The surface we are looking at belongs to a bacterial FAD-binding FR-type domain-containing protein. It spans several strands and the helices and loops beside them, with hydrophobic side chains lying among charged ones, and the binder that covered it was a nanobody.

Here is the target: MRIRLKERRHETADVTSFVFDLGGQQLEYRPGQILNYELDALSFPDERGNRRHFSISSSPTEEGIVMFTTRIRGSGFKETLRQAPIGYELTCETPEGEFILQQGETRLRHVFIAGGIGVTPYRSILRYSADMYEPLNVLMLYFNRSSADIIFRQELESMARQMPTFSLVNVLTEPEEGWKGEQGKLDYTILHKWIPSPDGLLFWVSGAPSMVGACRELLEQMGAKEQNIRTDRFMGY

And here is the starting nanobody: QVQLVESGGGLVQAGGSLRLSCAASGSVRSFIFMGWYRQAPGKQRELVAAIVFGGFINYADSVKGRFTLSRDNAKNTVYLQMNSLKPEDTAVYYCNVYETGEYWGQGTQVTVSS

In silico complex, binder last:
């Protein structure tokens, strides 16, 4: 499928959302899926090549577009797109991945645990829930270094205000003076404070591979069952 | 803009009871965390009890079975019923709530005499 760069949105100092126009074509995907992209050529060649996959950060309810959000660092692919003119044309493939809500799961209570860019599939899921008026019971624990690093902060806070079933806790390791949110690392103390029991909860963990691994171990230590923990790992390139 | 008014502290003999109250005002939405911390002289502030996501109540091990946390949603008020009080429960008790950020009460002294 051929799509066109429509907009770049600066989310943080080094994180950009790339919005693509579908040109009247239909792209069927579920919130939480990934999409593969292929550039015709690299303006900044490297060994990683002209193909990448990203979590889809848009919701299917955002008609006529598809969006992914990424940290811009050391990649010919990402740098080519960062400098591309509006209307730049590329190929996307069929959506895939199982980091999605299954039928019947909207009735469950969910815990979304995100580290940094790992927030992207959750933005898709939450935007869909908000736009469809289909309440999803979610506690989100969103881990970042500082307040400047919080991707989608205003949008997530707005959704939390609009959706009584969505609770957002921003957790910072290095907050600036006057920070009123949570402070700490992803550890047993923070998890147990917000999750005194894993019973009846479906856990979602999305972030860097080391963060995902550590979080899974902590949740299992707290008594969460393996079948109630689903994960999505983000590679740093 | 969130304001917390604490009451119910005081002096009580060991084995006695007290009920703490914290009324919240100025909130723009429901709180996702409402509860109590305490701080004894020379010690770090510690969680006593809190209502969290899903209505679960988290109690410190040292107070389980003696303290009961409850909430009146209509009044935006959380209560801590403290029974079978011990001298080691002596502390300043702080109301703590989380809306979009964290807010603290001024603290109320609880003193349990032996």
């Amino acid at each position: 499928m051929r799509i066109r760069l429509k907009e770049r949105r600066h989310e943080t100092a080094d994180v950009t959302s790339f919005v693509f126009d579908l040109g009247g074509q239909q792209l069927e995907y579920r919130p939480g899926q990934i999409l593969n992209y292929e550039l015709d050529a690299l303006s900044f060649p490297d060994e990683r090549g002209n193909r990448r996959h990203f979590s889809i950060s848009s919701s299917p309810t955002e008609e006529g577009i598809v969006m992914f959000t990424t940290r811009i660092r050391g990649s010919g692919f990402k740098e080519t797109l960062r400098q591309a003119p509006i209307g730049y044309e590329l190929t996307c493939e069929t959506p895939e991945g199982e980091f999605i809500l299954q039928q019947g799961e909207t009735r469950l209570r969910h815990v979304f645990i995100a580290g940094g860019i790992g927030v992207t599939p959750y933005r898709s899921i939450l935007r869909y829930s908000a736009d469809m008026y289909e309440p999803l019971n979610v506690l989100m624990l969103y881990f970042n270094r500082s307040s400047a690093d919080i991707i989608f902060r205003q949008e997530l806070e707005s959704m939390a205000r609009q959706m009584p079933t969505f609770s957002l806790v921003n957790v910072l390791t290095e907050p600036e003076e006057g920070w009123k949110g949570e402070q700490g690392k992803l550890d047993y103390t923070i998890l147990h404070k917000w999750i005194p029991s894993p019973d009846g909860l479906l856990f979602w963990v999305s972030g860097a591979p080391s963060m995902v691994g550590a979080c899974r171990e902590l949740l299992e230590q707290m008594g969460a069952k393996e079948q109630n923990i689903r994960t999505d790992r983000f590679m740093g390139y | 803009q969130v304001q917390l008014v604490e009451s119910g502290g005081g002096l009580v003999q060991a084995g006695g009871s007290l009920r703490l109250s914290c009324a919240a005002s100025g909130s723009v939405r429901s709180f996702i965390f409402m509860g109590w911390y305490r701080q004894a002289p020379g010690k770090q502030r510690e969680l006593v009890a809190a209502i969290v996501f899903g209505g679960f109540i988290n109690y410190a091990d040292s107070v389980k079975g003696r303290f009961t946390l409850s909430r009146d949603n209509a009044k935006n008020t959380v209560y801590l019923q403290m029974n079978s009080l011990k001298p080691e429960d002596t502390a300043v008790y702080y109301c703590n709530v989380y809306e979009t950020g964290e807010y603290w009460g001024q603290g109320t002294q609880v003193t349990v005499s032996s």

Every structure and outcome that follows was computed, and none was checked by experiment. Residues are numbered sequentially along each chain, without an antibody numbering scheme.

## Step 1: N58→V

We begin in the binder's CDR2, where N58 hydrogen-bonded to the backbone of target H192 and rested against P196. In simulations of the complex, the N58→V variant was predicted to bind less favorably than the parent sequence, meaning the best design so far. It had no reliable placement on the target, perhaps because valine's side chain cannot form that hydrogen bond. N58 stayed.

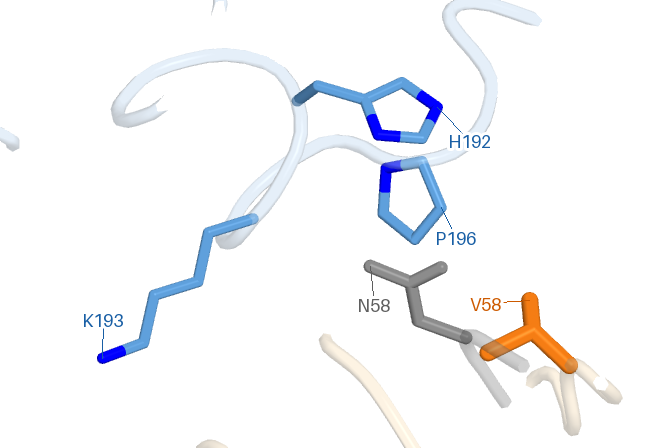
N58→V near target H192, K193 and P196, with the old side chain in gray, the new one in orange and target residues in blue. Here and below, any dashes link polar atoms that lie close in one sampled model; the discussion ignores those that don't recur across predictions.

## Step 2: T100→L

Over in CDR3, T100 had no lasting contact with the target. With T100→L, predicted binding went up. The leucine lay against target E157, R161 and L168, while binder F53 picked up target R109. Even charged side chains have hydrocarbon stems, and leucine probably reached these where threonine fell short. The substitution was carried forward.

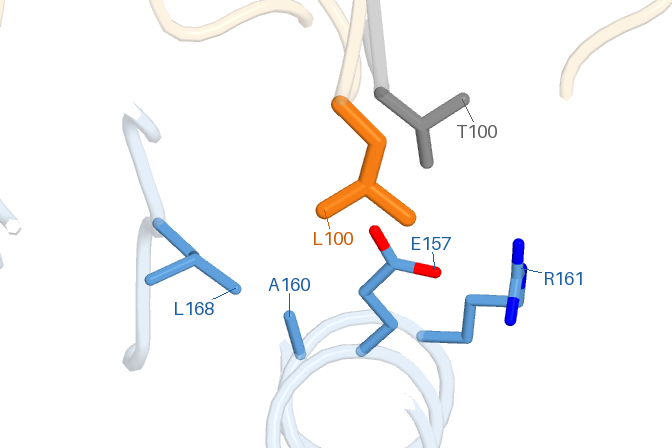
T100→L beside target E157, R161 and L168.

## Step 3: Y98→L

Nearby, binder Y98 sat against target V169, G181 and W194. Owing to Y98→L, the modeled complex weakened sharply, and no dependable binding arrangement emerged. Leucine is hydrophobic too, but it presumably could not fill the space of a long, flat ring. The tyrosine remained.

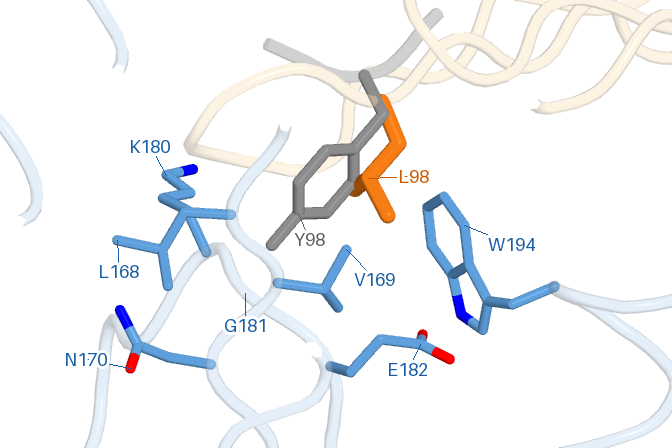
Y98→L among target V169, G181, E182 and W194.

## Step 4: F33→D

In CDR1, F33 leaned on target K193 and W194. When F33→D was modeled, the complex was greatly destabilized, and the nanobody's position became uncertain. The likely cost was trading a nonpolar ring for a small charged group that prefers water to the face of a tryptophan. F33 was retained.

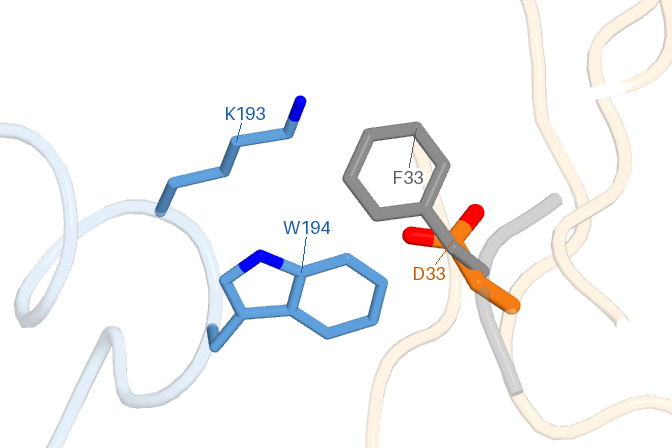
F33→D next to target K193 and W194.

## Step 5: F53→D

Back in CDR2, F53 touched target R109, V138 and L139. For the F53→D variant, predicted affinity fell relative to the parent sequence. Aspartate only grazed target R109 and S167, although binder R29 gained a hydrogen bond to S167. Any attraction to the arginine apparently failed to repay the lost hydrophobic contact, and the substitution was dropped.

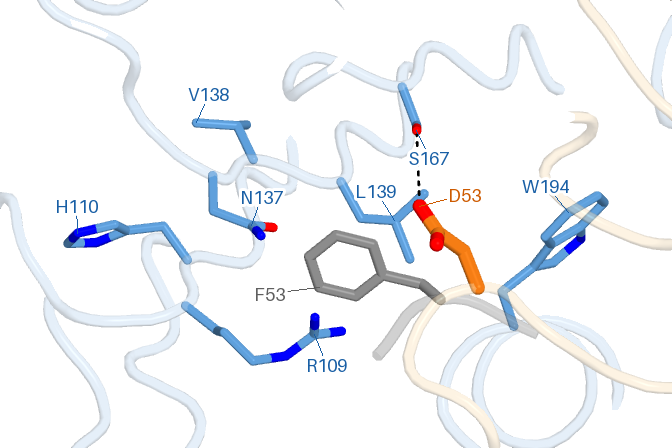
F53→D with target R109, V138, L139 and S167.

## Step 6: E99→R

E99, in CDR3, had no consistent partner on the target. In simulations, the E99→R variant was predicted to bind more favorably than the parent sequence. The arginine hydrogen-bonded to the backbone of target R161, while binder R29 lost its bond to the backbone of target F166. Unlike glutamate, arginine can donate a hydrogen bond to a carbonyl, which may explain the gain. R99 joined the parent sequence.

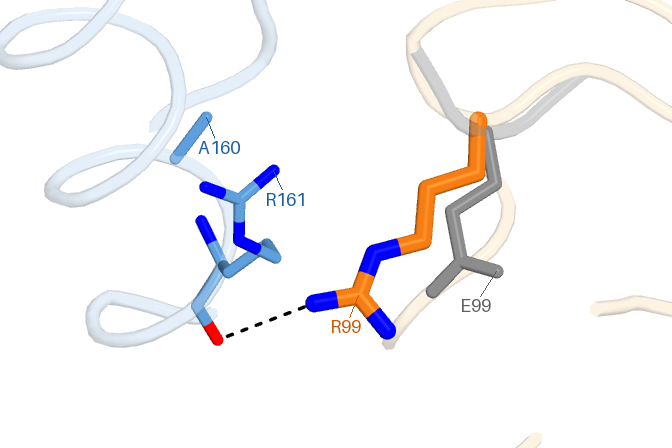
E99→R beside target A160 and R161.

## Step 7: L100→I

Binder L100 lay against target E157, R161 and L168. With L100→I, predicted binding essentially stayed put. Isoleucine kept E157 and R161 but lost L168, suggesting that covering the two helix residues mattered more than reaching the strand. The parent sequence kept leucine.

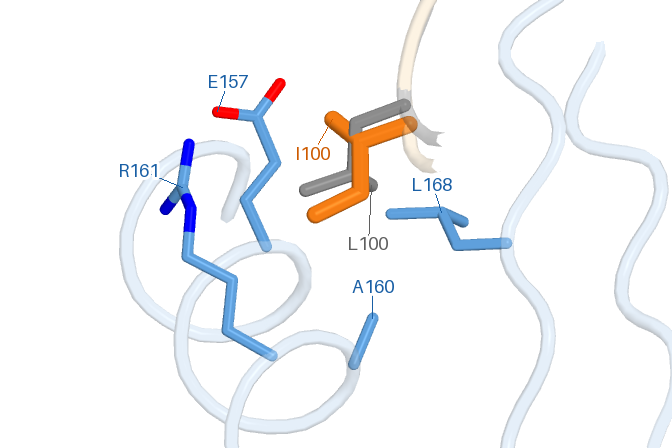
L100→I near target E157, R161 and L168.

## Step 8: R29→L and Y98→R

Here two substitutions came together. R29 in CDR1 by now had no stable contact, while Y98 touched target V169, G181 and W194 and hydrogen-bonded to the backbone of E182. Owing to R29→L and Y98→R, the computed complex weakened severely and had no trustworthy geometry. Placing a charge in the tyrosine's largely nonpolar site is a plausible cause, but neither substitution was tried alone. Both were discarded.

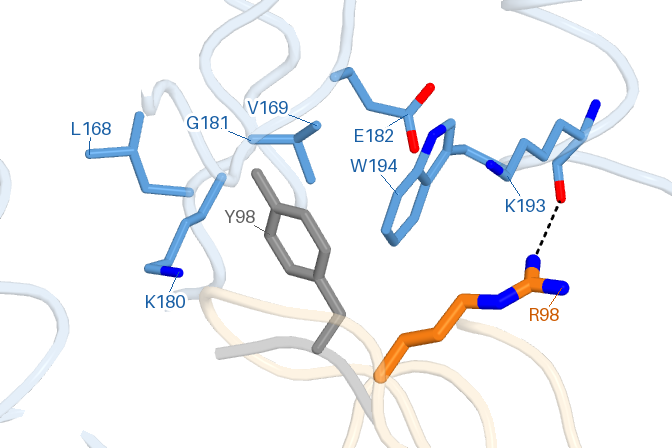
Y98→R among target V169, G181, E182 and W194.

## Step 9: R99→G

Binder R99 had its hydrogen bond to the backbone of target R161. When R99→G was modeled, the complex was strongly destabilized, and the binder could not be placed with confidence. The lost bond seems an incomplete explanation, since the earlier glutamate lacked it too. Glycine may also have loosened the loop that presents Y98 and L100. Arginine stayed.

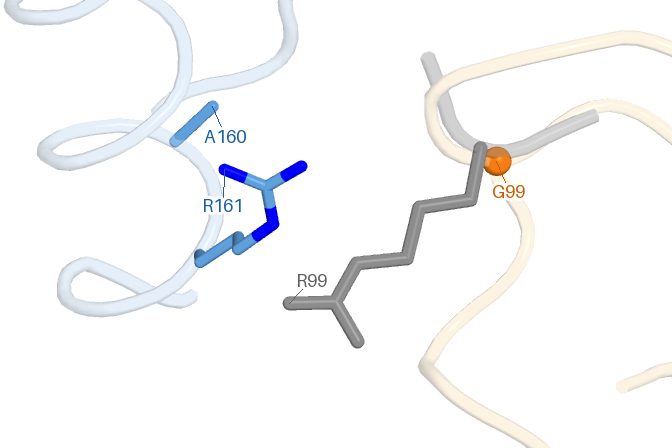
R99→G next to target A160 and R161.

## Step 10: F53→W

We return to binder F53, still against target R109, V138 and L139. For the F53→W variant, predicted affinity rose. Tryptophan held those contacts and added V111 and L201, and binder V52 now met target W194. The larger ring system probably covered this hydrophobic patch more fully. W53 was carried forward.

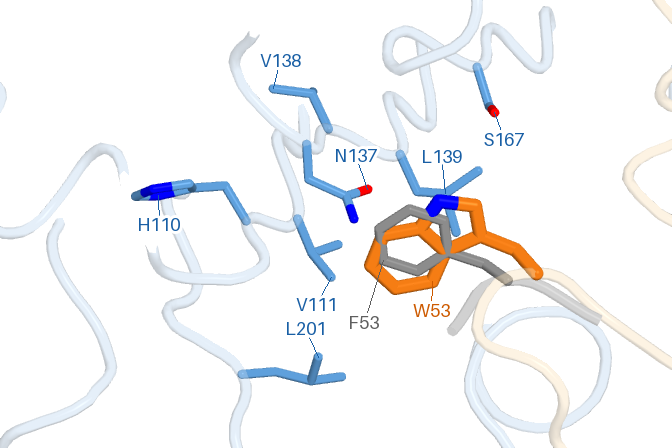
F53→W with target V111, V138, L139 and L201.

## Step 11: G54→L

Next door in CDR2, G54 only brushed target R109. In simulations, the G54→L variant was predicted to bind about as favorably as the parent sequence. Leucine settled against R109 and binder N58 regained its bond to the backbone of target H192, but binder W53 lost touch with R109. The gains and the loss may have canceled, and the substitution was not adopted.

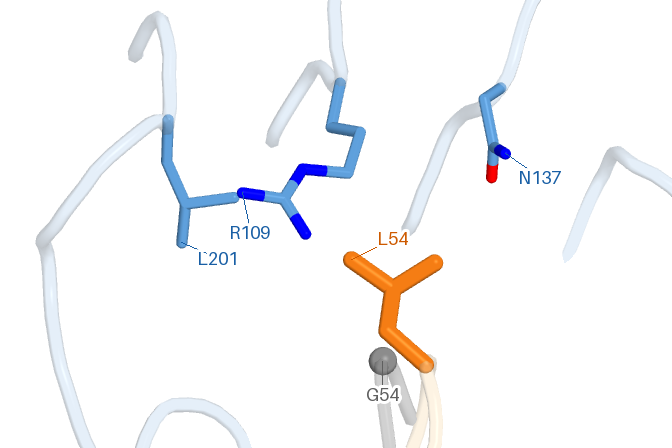
G54→L near target R109, N137 and L201.

## Step 12: W53→N and L100→Y

This pair involved two binder loops, with W53 covering target R109, V111, V138, L139 and L201, and L100 covering E157, R161 and L168. With W53→N and L100→Y, predicted binding went down steeply.

Asparagine scarcely reached L139, and tyrosine kept only R161. Binder R99 gained a bond to the backbone of target P164, but Y98 lost its bond to target E182, and binder E102 sat close to that same negatively charged residue. Lost nonpolar contact at both sites probably contributed, though the shares cannot be separated. Neither substitution was kept.

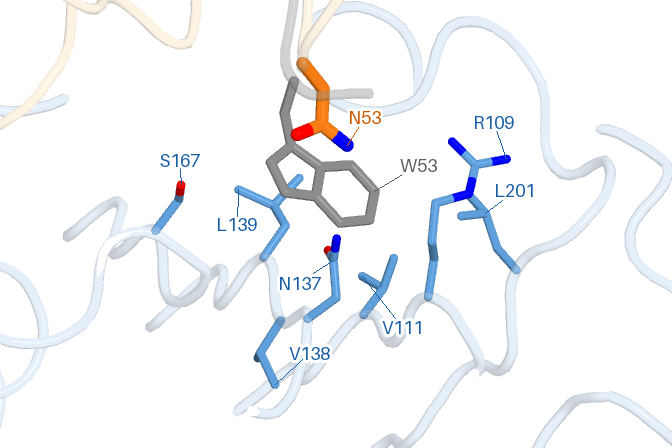
W53→N among target R109, V111, V138, L139 and L201.

## Step 13: G54→L and F56→M

Within CDR2, G54 lightly touched target R109, and F56 rested on target P196 and S197. Owing to G54→L and F56→M together, the modeled complex strengthened. L54 lay against R109 and M56 against P196. Binder N58 gained hydrogen bonds to the backbones of target H192 and K193, while binder V52 lost contact with target W194.

Because G54→L alone had made little difference, the methionine appears to have tipped the balance, at least with leucine present. Its flexible chain may have let N58 sit closer to the target. Both substitutions entered the parent sequence.

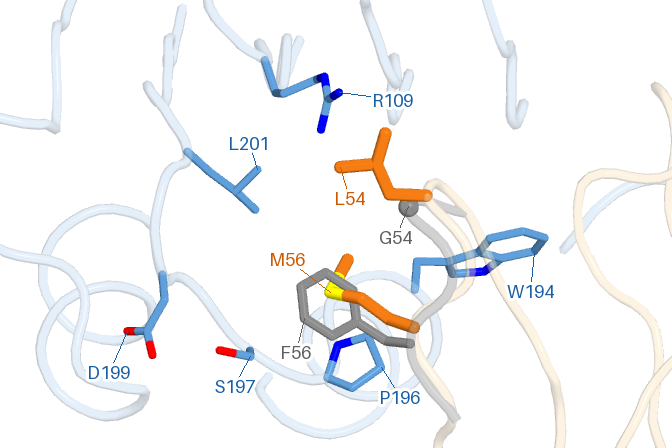
G54→L and F56→M with target R109, W194, P196 and S197.

## Step 14: Y98→I

Binder Y98 still contacted target V169, G181 and W194 and bonded to the backbone of E182. When Y98→I was modeled, the complex was destabilized. Isoleucine retained only W194, and binder E102 lay near the like charge of target E182. As with leucine earlier, an aliphatic side chain seemed unable to replace the ring and its hydroxyl. Y98 stayed.

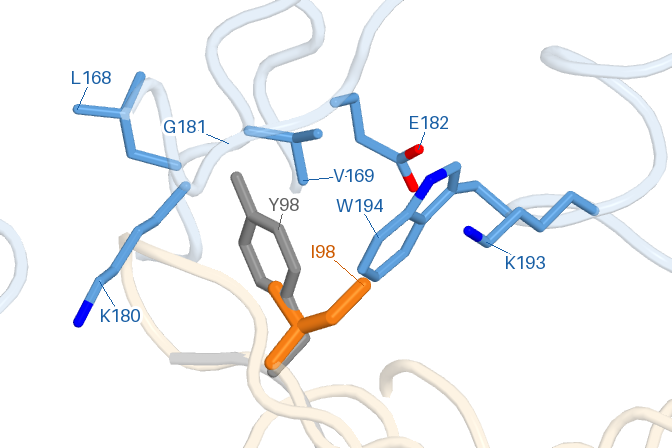
Y98→I beside target V169, G181, E182 and W194.

## Step 15: W53→Y

Binder W53 spanned target R109, V111, V138, L139 and L201. For the W53→Y variant, predicted affinity stayed roughly level. Tyrosine kept V138 and L139 and hydrogen-bonded to the backbones of target H110, N137 and V138, while binder E102 again neared target E182. The new bonds may have compensated for the smaller ring. The parent sequence kept tryptophan.

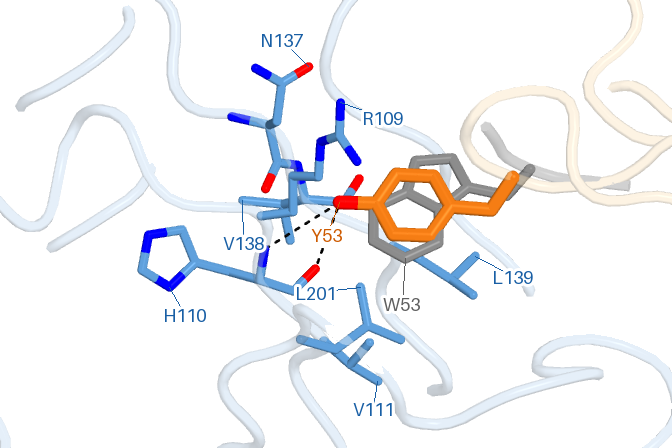
W53→Y among target H110, N137, V138 and L139.

## What this target wants

The best design overall carried F53→W, G54→L, F56→M, E99→R and T100→L. It was predicted to bind far better than the starting nanobody, with a confidently modeled interface.

Here is its sequence: QVQLVESGGGLVQAGGSLRLSCAASGSVRSFIFMGWYRQAPGKQRELVAAIVWLGMINYADSVKGRFTLSRDNAKNTVYLQMNSLKPEDTAVYYCNVYRLGEYWGQGTQVTVSS

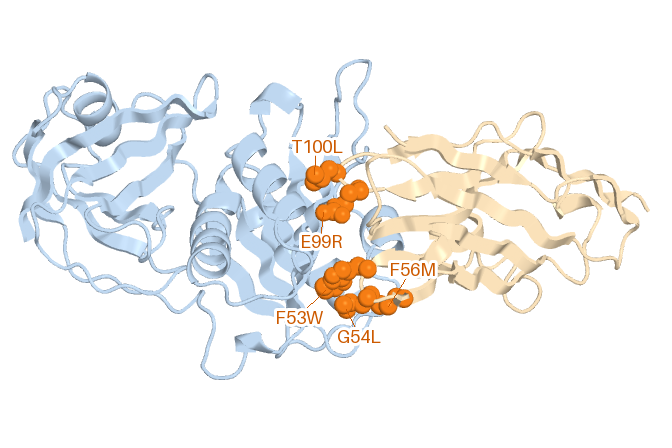
The whole final complex, with the target in pale blue, the binder in pale orange and side chains that differ from the start as orange spheres.

So what did the predictions favor? First came aromatic side chains on the binder: F33 and Y98 around target W194, and tryptophan or tyrosine at position 53 over target V138 and L139. Around these, they favored leucine or isoleucine at 100 against the target helix bearing E157 and R161, and the pairing of L54 and M56 beside target R109 and P196. They also favored asparagine at 58, bonding to the target's backbone, and arginine at 99, although its hydrogen bond did not persist in the final model.

The predictions argued against small polar or charged residues at the aromatic positions, aliphatic replacements for Y98, valine at 58 and glycine at 99. The favored binder covered the target's nonpolar patches with broad rings and met its exposed backbone with hydrogen bonds.